A minibinder against a rubrerythrin diiron-binding domain

The binder covers a largely helical surface of a rubrerythrin diiron-binding domain-containing protein from Desulfovibrionaceae. Glutamates and lysines line this surface, interspersed with isoleucines and bordered by loops bearing phenylalanines. All structures and effects described here are model predictions, and none has been checked by experiment.

Target sequence: MAKFFKANEIATIAVEIEKKGREFYLRLEEAAKTEKTRELFHYLAVEETKHQGIFQALVDRLGDIELPAWATTDEYSSYIEGLIESHALFSDEAVEKRMSAMDDEKEAIRMAMSFEKDTLLFFIEMETFVPDSEKAAVRECAQEEKLHLIRLQAMYSQM

Starting binder, 77 residues: RRLLTYEEVRRELGELSPEFAELFELYADGEITLAQFLDRARPIARRLAAEAGDGSERAVNAVYYRVFRIVIRLRRR

In silico complex, binder last:
């Protein structure tokens, strides 16, 4: 059982992160109590859908490309798995917090900020090991996650 | 959380449904990609959710993302 994380597998995980994020934001939009927060969550759900498409296309383009040798070490593989397992929307605690946050908008914004930070970190790591030709697409998604975090923080601070 | 061996992943997936364990064998043997595994896992999750009396997308996603979290823990060394 000796397998490396291939680049398309990491991109597949990115697709799943965006799908989970879309589901999260759609539920927050449905439960939103003010027009401003509903519009923000709607916008963020649309953005996650856009990123899902970008990463799906990346999965297809990467095919069977192997990760760099430094990215296949036990330490780095454990680090990446740790990022995924601790991700705000995928940890067992995240499931419980997500359910609780559906009725408290300030907590929902805080959960969204955690999701954006965890997703941003994952994309920053991903940029380091995709081919040079794909780095710009990944970097653009990471920059958009930064902008999402900025908007969420602005809303959080007004509450 | 620690990474899981092939047999541990197969067992945990099989506890959800034998179909997930069989699909995992295809993935682990290199016959399908992770993306193909997940694409084929979703209709299985939908059928299981419907059989449990709740065919809602939320119920489907609960099964699907459980499968996702198990398979990504496969030790890849």
């Amino acid at each position: 059982m000796a397998k490396f994380f291939k680049a398309n597998e990491i991109a597949t995980i990115a697709v799943e992160i965006e799908k989970k994020g879309r589901e999260f934001y759609l539920r927050l939009e449905e439960a939103a109590k003010t027009e401003k927060t509903r519009e923000l969550f709607h916008y963020l759900a649309v953005e996650e859908t856009k990123h899902q498409g970008i990463f799906q296309a990346l999965v297809d383009r990467l095919g069977d490309i192997e990760l760099p040798a430094w990215a296949t070490t036990d330490e780095y593989s454990s680090y990446i798995e740790g990022l995924i397992e601790s991700h705000a929307l995928f940890s067992d605690e995240a499931v419980e917090k997500r359910m609780s946050a559906m009725d408290d908008e300030k907590e929902a914004i805080r959960m969204a900020m955690s999701f954006e930070k965890d997703t941003l970190l994952f994309f920053i790591e991903m940029e380091t090991f995709v081919p040079d030709s794909e780095k710009a697409a990944v970097r653009e998604c990471a920059q958009e996650e930064k902008l999402h975090l900025i908007r969420l923080q602005a809303m959080y601070s007004q509450m | 959380r620690r990474l899981l061996t092939y047999e541990e992943v197969r067992r945990e997936l099989g506890e959800l449904s034998p179909e997930f364990a069989e699909l995992f064998e295809l993935y682990a043997d290199g016959e399908i990609t992770l993306a193909q595994f997940l694409d084929r896992a979703r209709p299985i999750a939908r059928r299981l959710a419907a059989e449990a009396g709740d065919g809602s997308e939320r119920a489907v996603n609960a099964v699907y993302y459980r499968v996702f979290r198990i398979v990504i823990r496969l030790r890849r060394r």

The binder's fourth helix supplies most of the initial contacts, assisted by its second and third helices and its C-terminal tail. Each step edits the incumbent, the best design so far, and is compared with it.

Step 1. With L34R and R73L, predicted binding is much weaker, and the complex cannot be modelled reliably. Binder Leu34, in the third helix, rests against the target's Glu9 and Thr12, while binder Arg73 only grazes Glu81 and Glu85. Arginine might seem a natural partner for Glu9, but this site may need compact nonpolar contact more than charge. Losing a positive charge at 73 could also contribute.

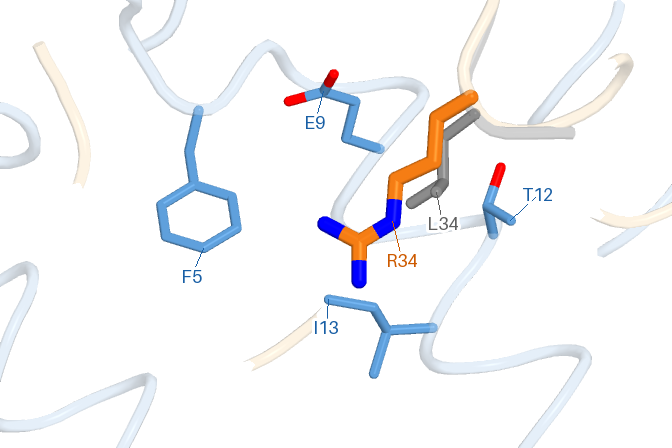
L34R, overlaid on the earlier pose near target Glu9 and Thr12, with the old side chain gray, the new one orange and target residues blue. Here and below, any dashes link polar atoms that lie close in one sampled model; a bond that most other predictions lack is treated as absent in the text.

Step 2. Y65K and R76N reduce predicted binding and leave the binder's placement uncertain. Binder Tyr65 lies against the target's Lys20 and Phe90, so lysine removes a ring and may bring like charges together. In the tail, asparagine has neither the reach nor the charge with which Arg76 meets target Lys3 and Phe5 and forms a salt bridge to Glu9.

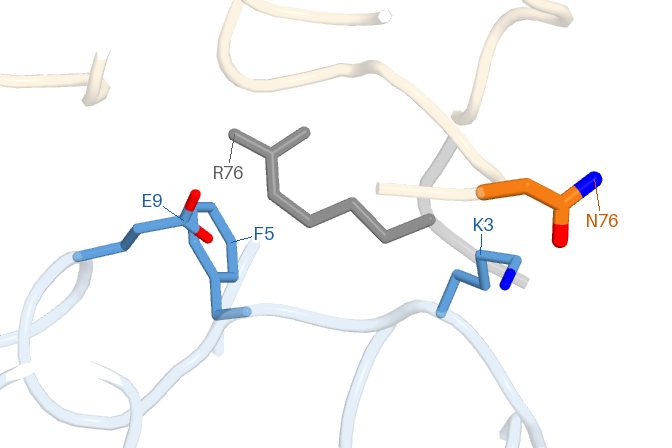
R76N beside target Lys3, Phe5 and Glu9.

Step 3. Y65W and R76Y improve the modelled interface. Binder Trp65 keeps the tyrosine's contacts with target Lys20 and Phe90, extends to Glu16 and Lys19, and hydrogen-bonds to Glu23. An indole suits such a site, offering a broad face to the aliphatic stems of charged residues and an NH to a carboxylate. Binder Tyr76 gives up the salt bridge and settles against target Ala2 and Phe4. The tryptophan is a plausible source of the gain, though it is not isolated, and both edits enter the incumbent.

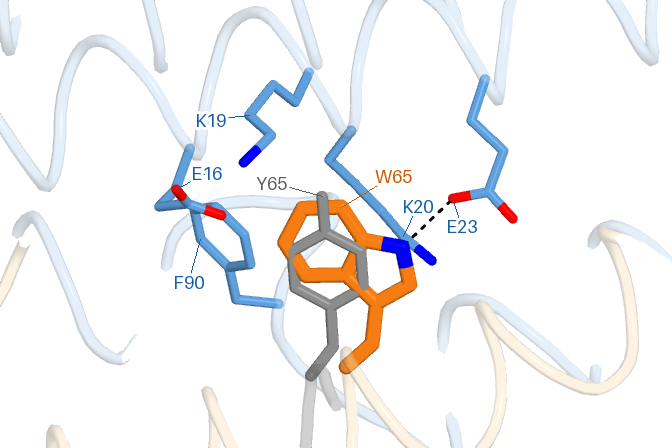
Y65W among target Glu16, Lys19, Lys20, Glu23 and Phe90.

Step 4. The predicted effect of R58K with Y76Q is negative. Binder Lys58 now touches the target's Arg27 but, like the arginine it replaces, puts a positive charge beside it. Binder Gln76 keeps contact with target Phe4 and hydrogen-bonds to its backbone, but loses Ala2. Elsewhere, binder Arg1 gains a salt bridge to target Glu85. These new polar bonds apparently fail to offset the lost ring, the closer contact of like charges, or both.

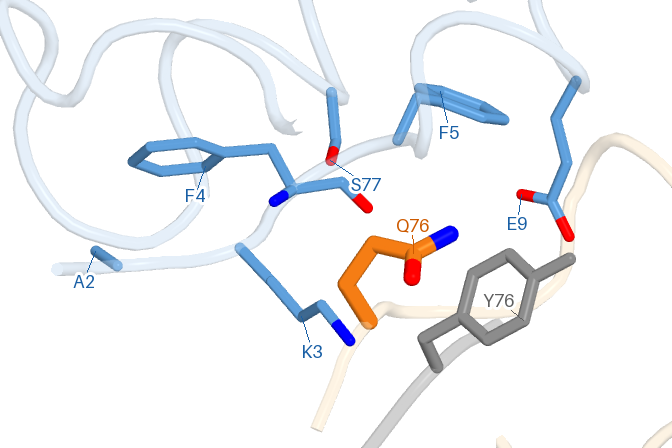
Y76Q near target Ala2, Lys3, Phe4 and Phe5.

Step 5. Under T33H, L38H and Y64I the modelled interface deteriorates sharply, with no dependable binding mode. Binder Thr33 has no lasting target contact, but Leu38 and Tyr64 both lean on the target's Glu16, and the tyrosine also hydrogen-bonds to it. Histidine makes position 38 more polar, and isoleucine cannot supply that bond, so disruption around Glu16 is a likely cause.

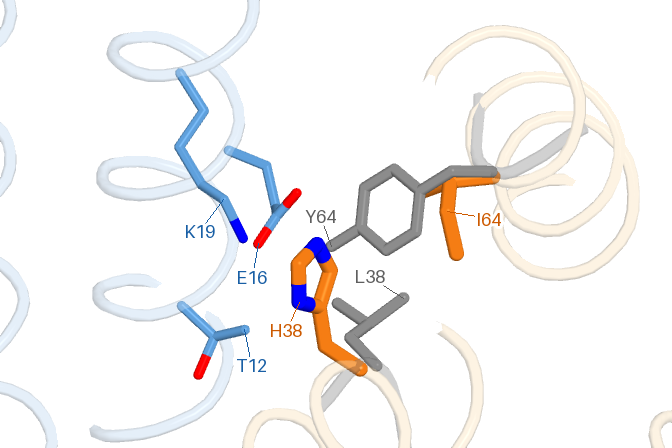
L38H and Y64I, overlaid on the earlier pose near target Thr12, Glu16 and Lys19.

Step 6. Y27V together with N61D leaves predicted binding far weaker and the docking unresolved. Binder Tyr27, in the second helix, hydrogen-bonds to target Glu9, and binder Asn61 does the same to Glu23. Valine has no hydroxyl, and aspartate lacks the amide donor, so both bonds are presumably forfeited. This step alone cannot say which matters more.

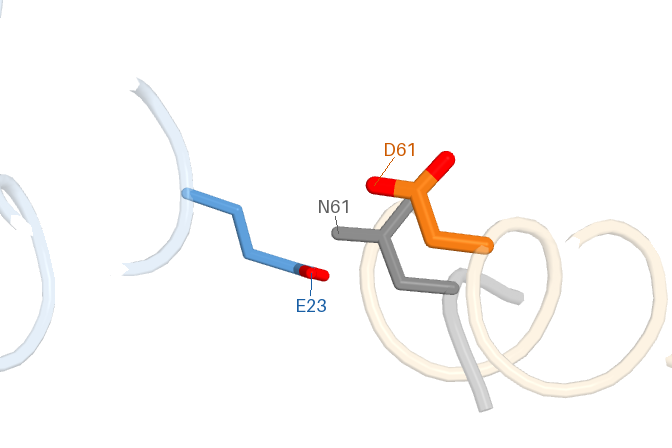
N61D beside target Glu23.

Step 7. L34V, N61D and F68W have a strongly negative predicted effect, and no convincing complex emerges. Besides changing the binder's partner for target Glu23, they shorten the side chain against Glu9 and Thr12 and enlarge binder Phe68, which sits against Glu16 and Phe90. Valine may leave a gap, while tryptophan may crowd an already filled site.

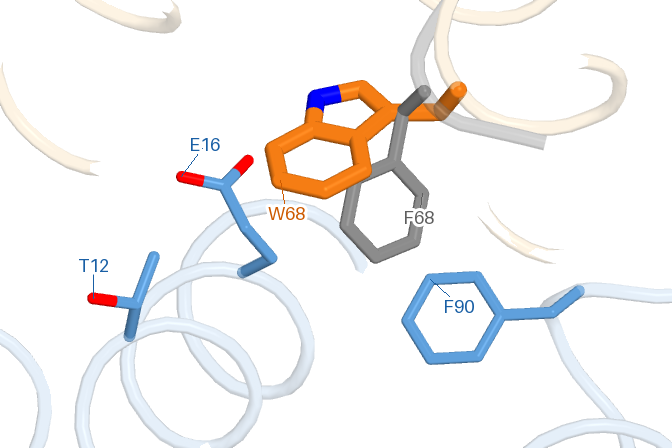
F68W, overlaid on the earlier pose near target Thr12, Glu16 and Phe90.

Step 8. After L3E and A35L, predicted binding is greatly reduced and the binder has no well-defined position. Both sites are marginal: binder Leu3 brushes target Glu81, and binder Ala35 brushes Thr12 and Val59. Such light contacts do not explain so large a loss. Glutamate may be repelled by Glu81, or leucine may not fit where alanine does.

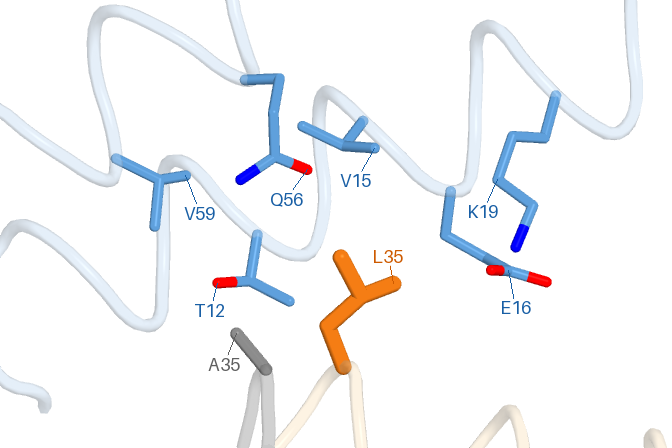
A35L near target Thr12, Val15 and Val59.

Step 9. N61G, F68M and R69Q make predicted binding much weaker, again without a trustworthy arrangement. All three lie in the binder's fourth helix. Glycine removes the side chain facing target Glu23 and tends to loosen helices, and methionine replaces a rigid ring beside Phe90 with a flexible chain. Binder Arg69 lies along target Phe90 and forms a salt bridge with Asp92, which neutral glutamine cannot reproduce.

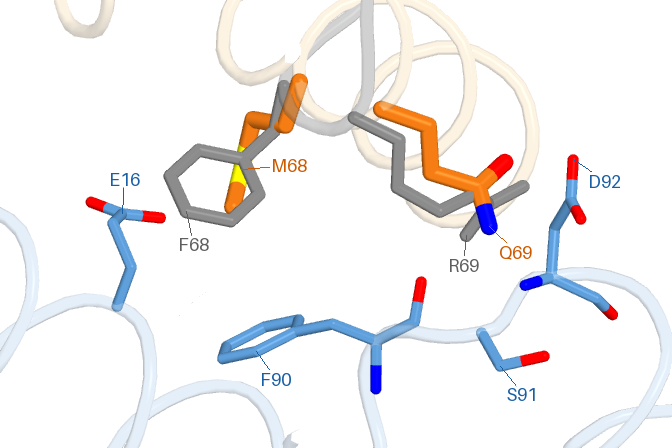
F68M and R69Q, overlaid on the earlier pose near target Glu16, Phe90 and Asp92.

Step 10. Y64D with F68Y causes a large deterioration of the modelled interface, leaving the binding geometry in doubt. Aspartate puts a negative charge where binder Tyr64 hydrogen-bonds to the target's Glu16. Tyrosine at 68 adds only a hydroxyl, but that group may be costly to bury near target Phe90.

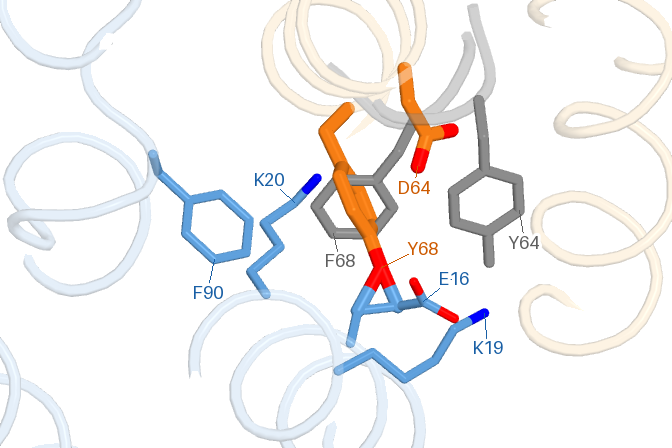
Y64D and F68Y near target Glu16, Lys20 and Phe90.

Step 11. The predicted effect of L34F, R58Y and R69Y is strongly negative, and no reliable complex forms in the model. Binder Tyr58 would remove the like-charge pairing with target Arg27, but any benefit is hidden. Phenylalanine at 34 may be too bulky against target Glu9 and Thr12, and tyrosine at 69 cannot keep the salt bridge to Asp92.

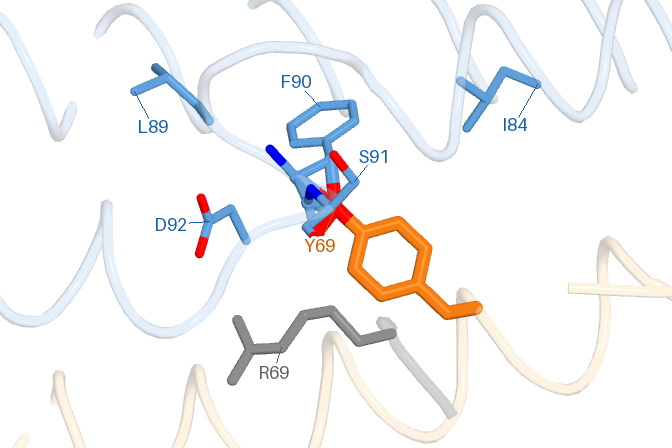
R69Y near target Phe90, Ser91 and Asp92.

Step 12. L3R, F68Y and R69G greatly reduce predicted binding and leave the binder's orientation unsettled. Binder Arg3 could in principle pair with target Glu81. The other edits, however, alter neighbors of target Phe90, adding a hydroxyl at 68 and deleting the side chain at 69, which probably outweighs any such attraction.

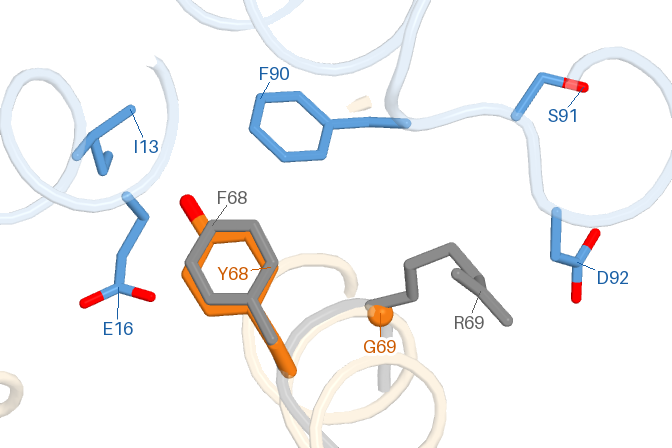
F68Y and R69G, overlaid on the earlier pose near target Glu16, Phe90 and Asp92.

Step 13. With L38F and N61D, predicted binding is stronger, and both edits pass into the incumbent. Where binder Leu38 touches only target Glu16, Phe38 also covers Thr12, a broader nonpolar contact that may account for the gain. Binder Asp61 still touches target Glu23 but exchanges a hydrogen bond for a like-charge pairing, so it may be merely tolerated. Its presence here suggests that the losses in steps 6 and 7 owe more to the accompanying edits.

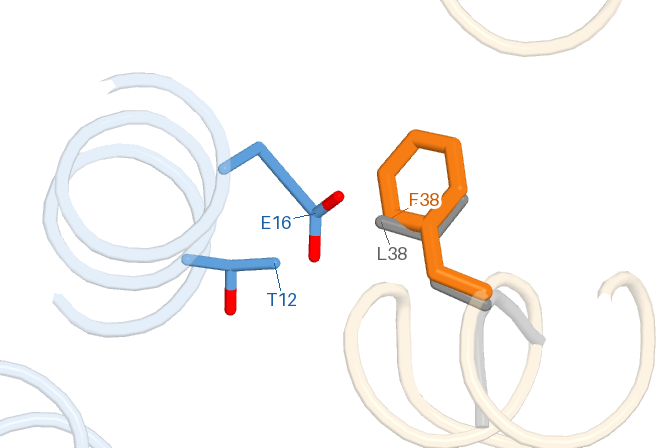
L38F beside target Thr12 and Glu16.

Step 14. R1Y and Y64H weaken predicted binding considerably. Binder Tyr1 touches target Glu85 as the arginine does, though without its charge. The shorter His64 loses the hydrogen bond to target Glu16 and only skims Glu16 and Lys20. The whole binder shifts: Trp65 leaves target Glu16 and Lys19 and picks up Leu89, Asp61 loses contact with Glu23, and Arg58 meets Arg27. This suggests that Tyr64 helps hold the fourth helix in register.

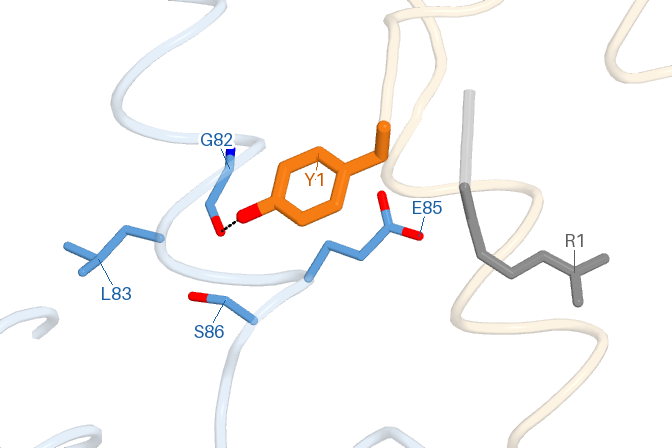
R1Y near target Glu85 and Ser86.

Step 15. Following I72F and R77W, the modelled interface deteriorates severely and no credible docking remains. Binder Ile72 nestles against target Ile84 and Phe90, where a ring may be too large. The binder's terminal Arg77 hydrogen-bonds to target Ser78 and, backbone to backbone, to Lys3. Tryptophan could disturb that arrangement, and it removes a positive charge near an acidic patch.

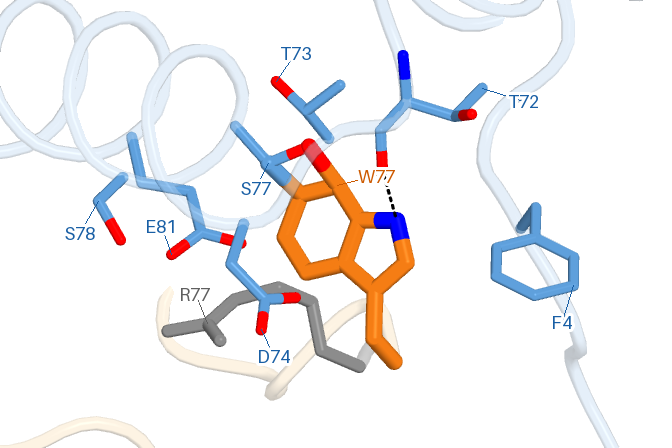
R77W near target Asp74, Ser77, Ser78 and Glu81.

Step 16. L16I, P43A and Y76R improve predicted binding, and all are kept. Binder positions 16 and 43 make no persistent target contact before or after, although alanine may steady the third helix better than proline. Restored Arg76 gives up the tyrosine's contacts with target Lys3 but retains Phe4 and Phe5, regains the salt bridge to Glu9 and forms a backbone hydrogen bond to Glu81. Binder Arg77 gains contact with target Asp74, while Asp61 loses contact with Glu23. Arginine plausibly suits position 76 by pairing a long stem with a charged tip, which hints that Trp65 drove step 3.

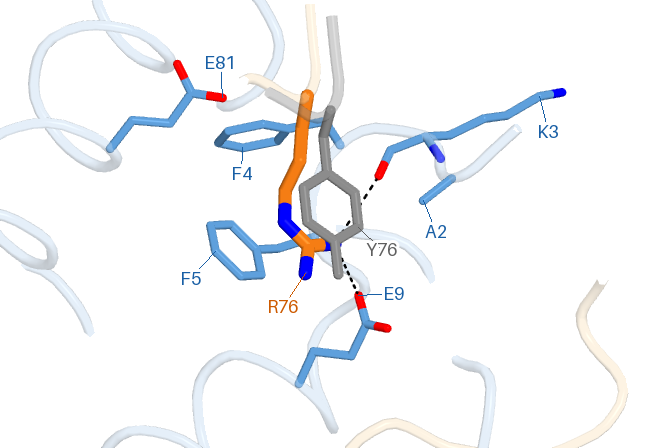
Y76R near target Phe4, Phe5, Glu9 and Glu81.

The design from step 16 is the best overall, with a confidently modelled interface and predicted binding far stronger than at the start. It carries L16I, L38F, P43A, N61D and Y65W.

Final binder: RRLLTYEEVRRELGEISPEFAELFELYADGEITLAQFFDRARAIARRLAAEAGDGSERAVDAVYWRVFRIVIRLRRR

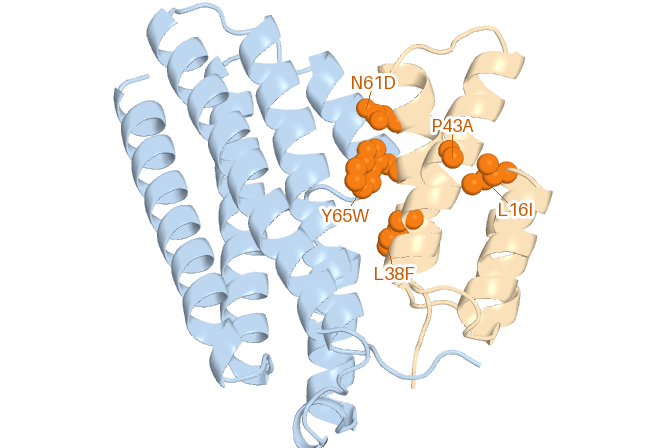
The final complex, with the target pale blue, the binder pale orange and side chains that differ from the start as orange spheres.

The predictions favor a binder that covers the target's Glu16 and Phe90 with aromatic side chains: Phe38, Trp65 and Phe68. Tyr27 and Tyr64 add hydrogen bonds to target Glu9 and Glu16, and Trp65 adds one to Glu23. Medium-sized aliphatic residues appear to suit binder position 34, against target Thr12, and position 72, against Ile84. Arginine is favored at 69, along target Phe90, and at 76 and 77, where it pairs with Glu9 and Asp74.

Because edits come in groups, these individual preferences are inferences. The predictions discourage resizing Leu34, enlarging Ile72, replacing Phe68 or Arg69, and shortening the tyrosines at 27 and 64. The like charges of binder Arg58 and Asp61 near target Arg27 and Glu23 are accommodated, but are not features to copy. Above all, the models favor nonpolar contact fitted to each site, with hydrogen-bond donors and positive charges long enough to reach the target's carboxylates.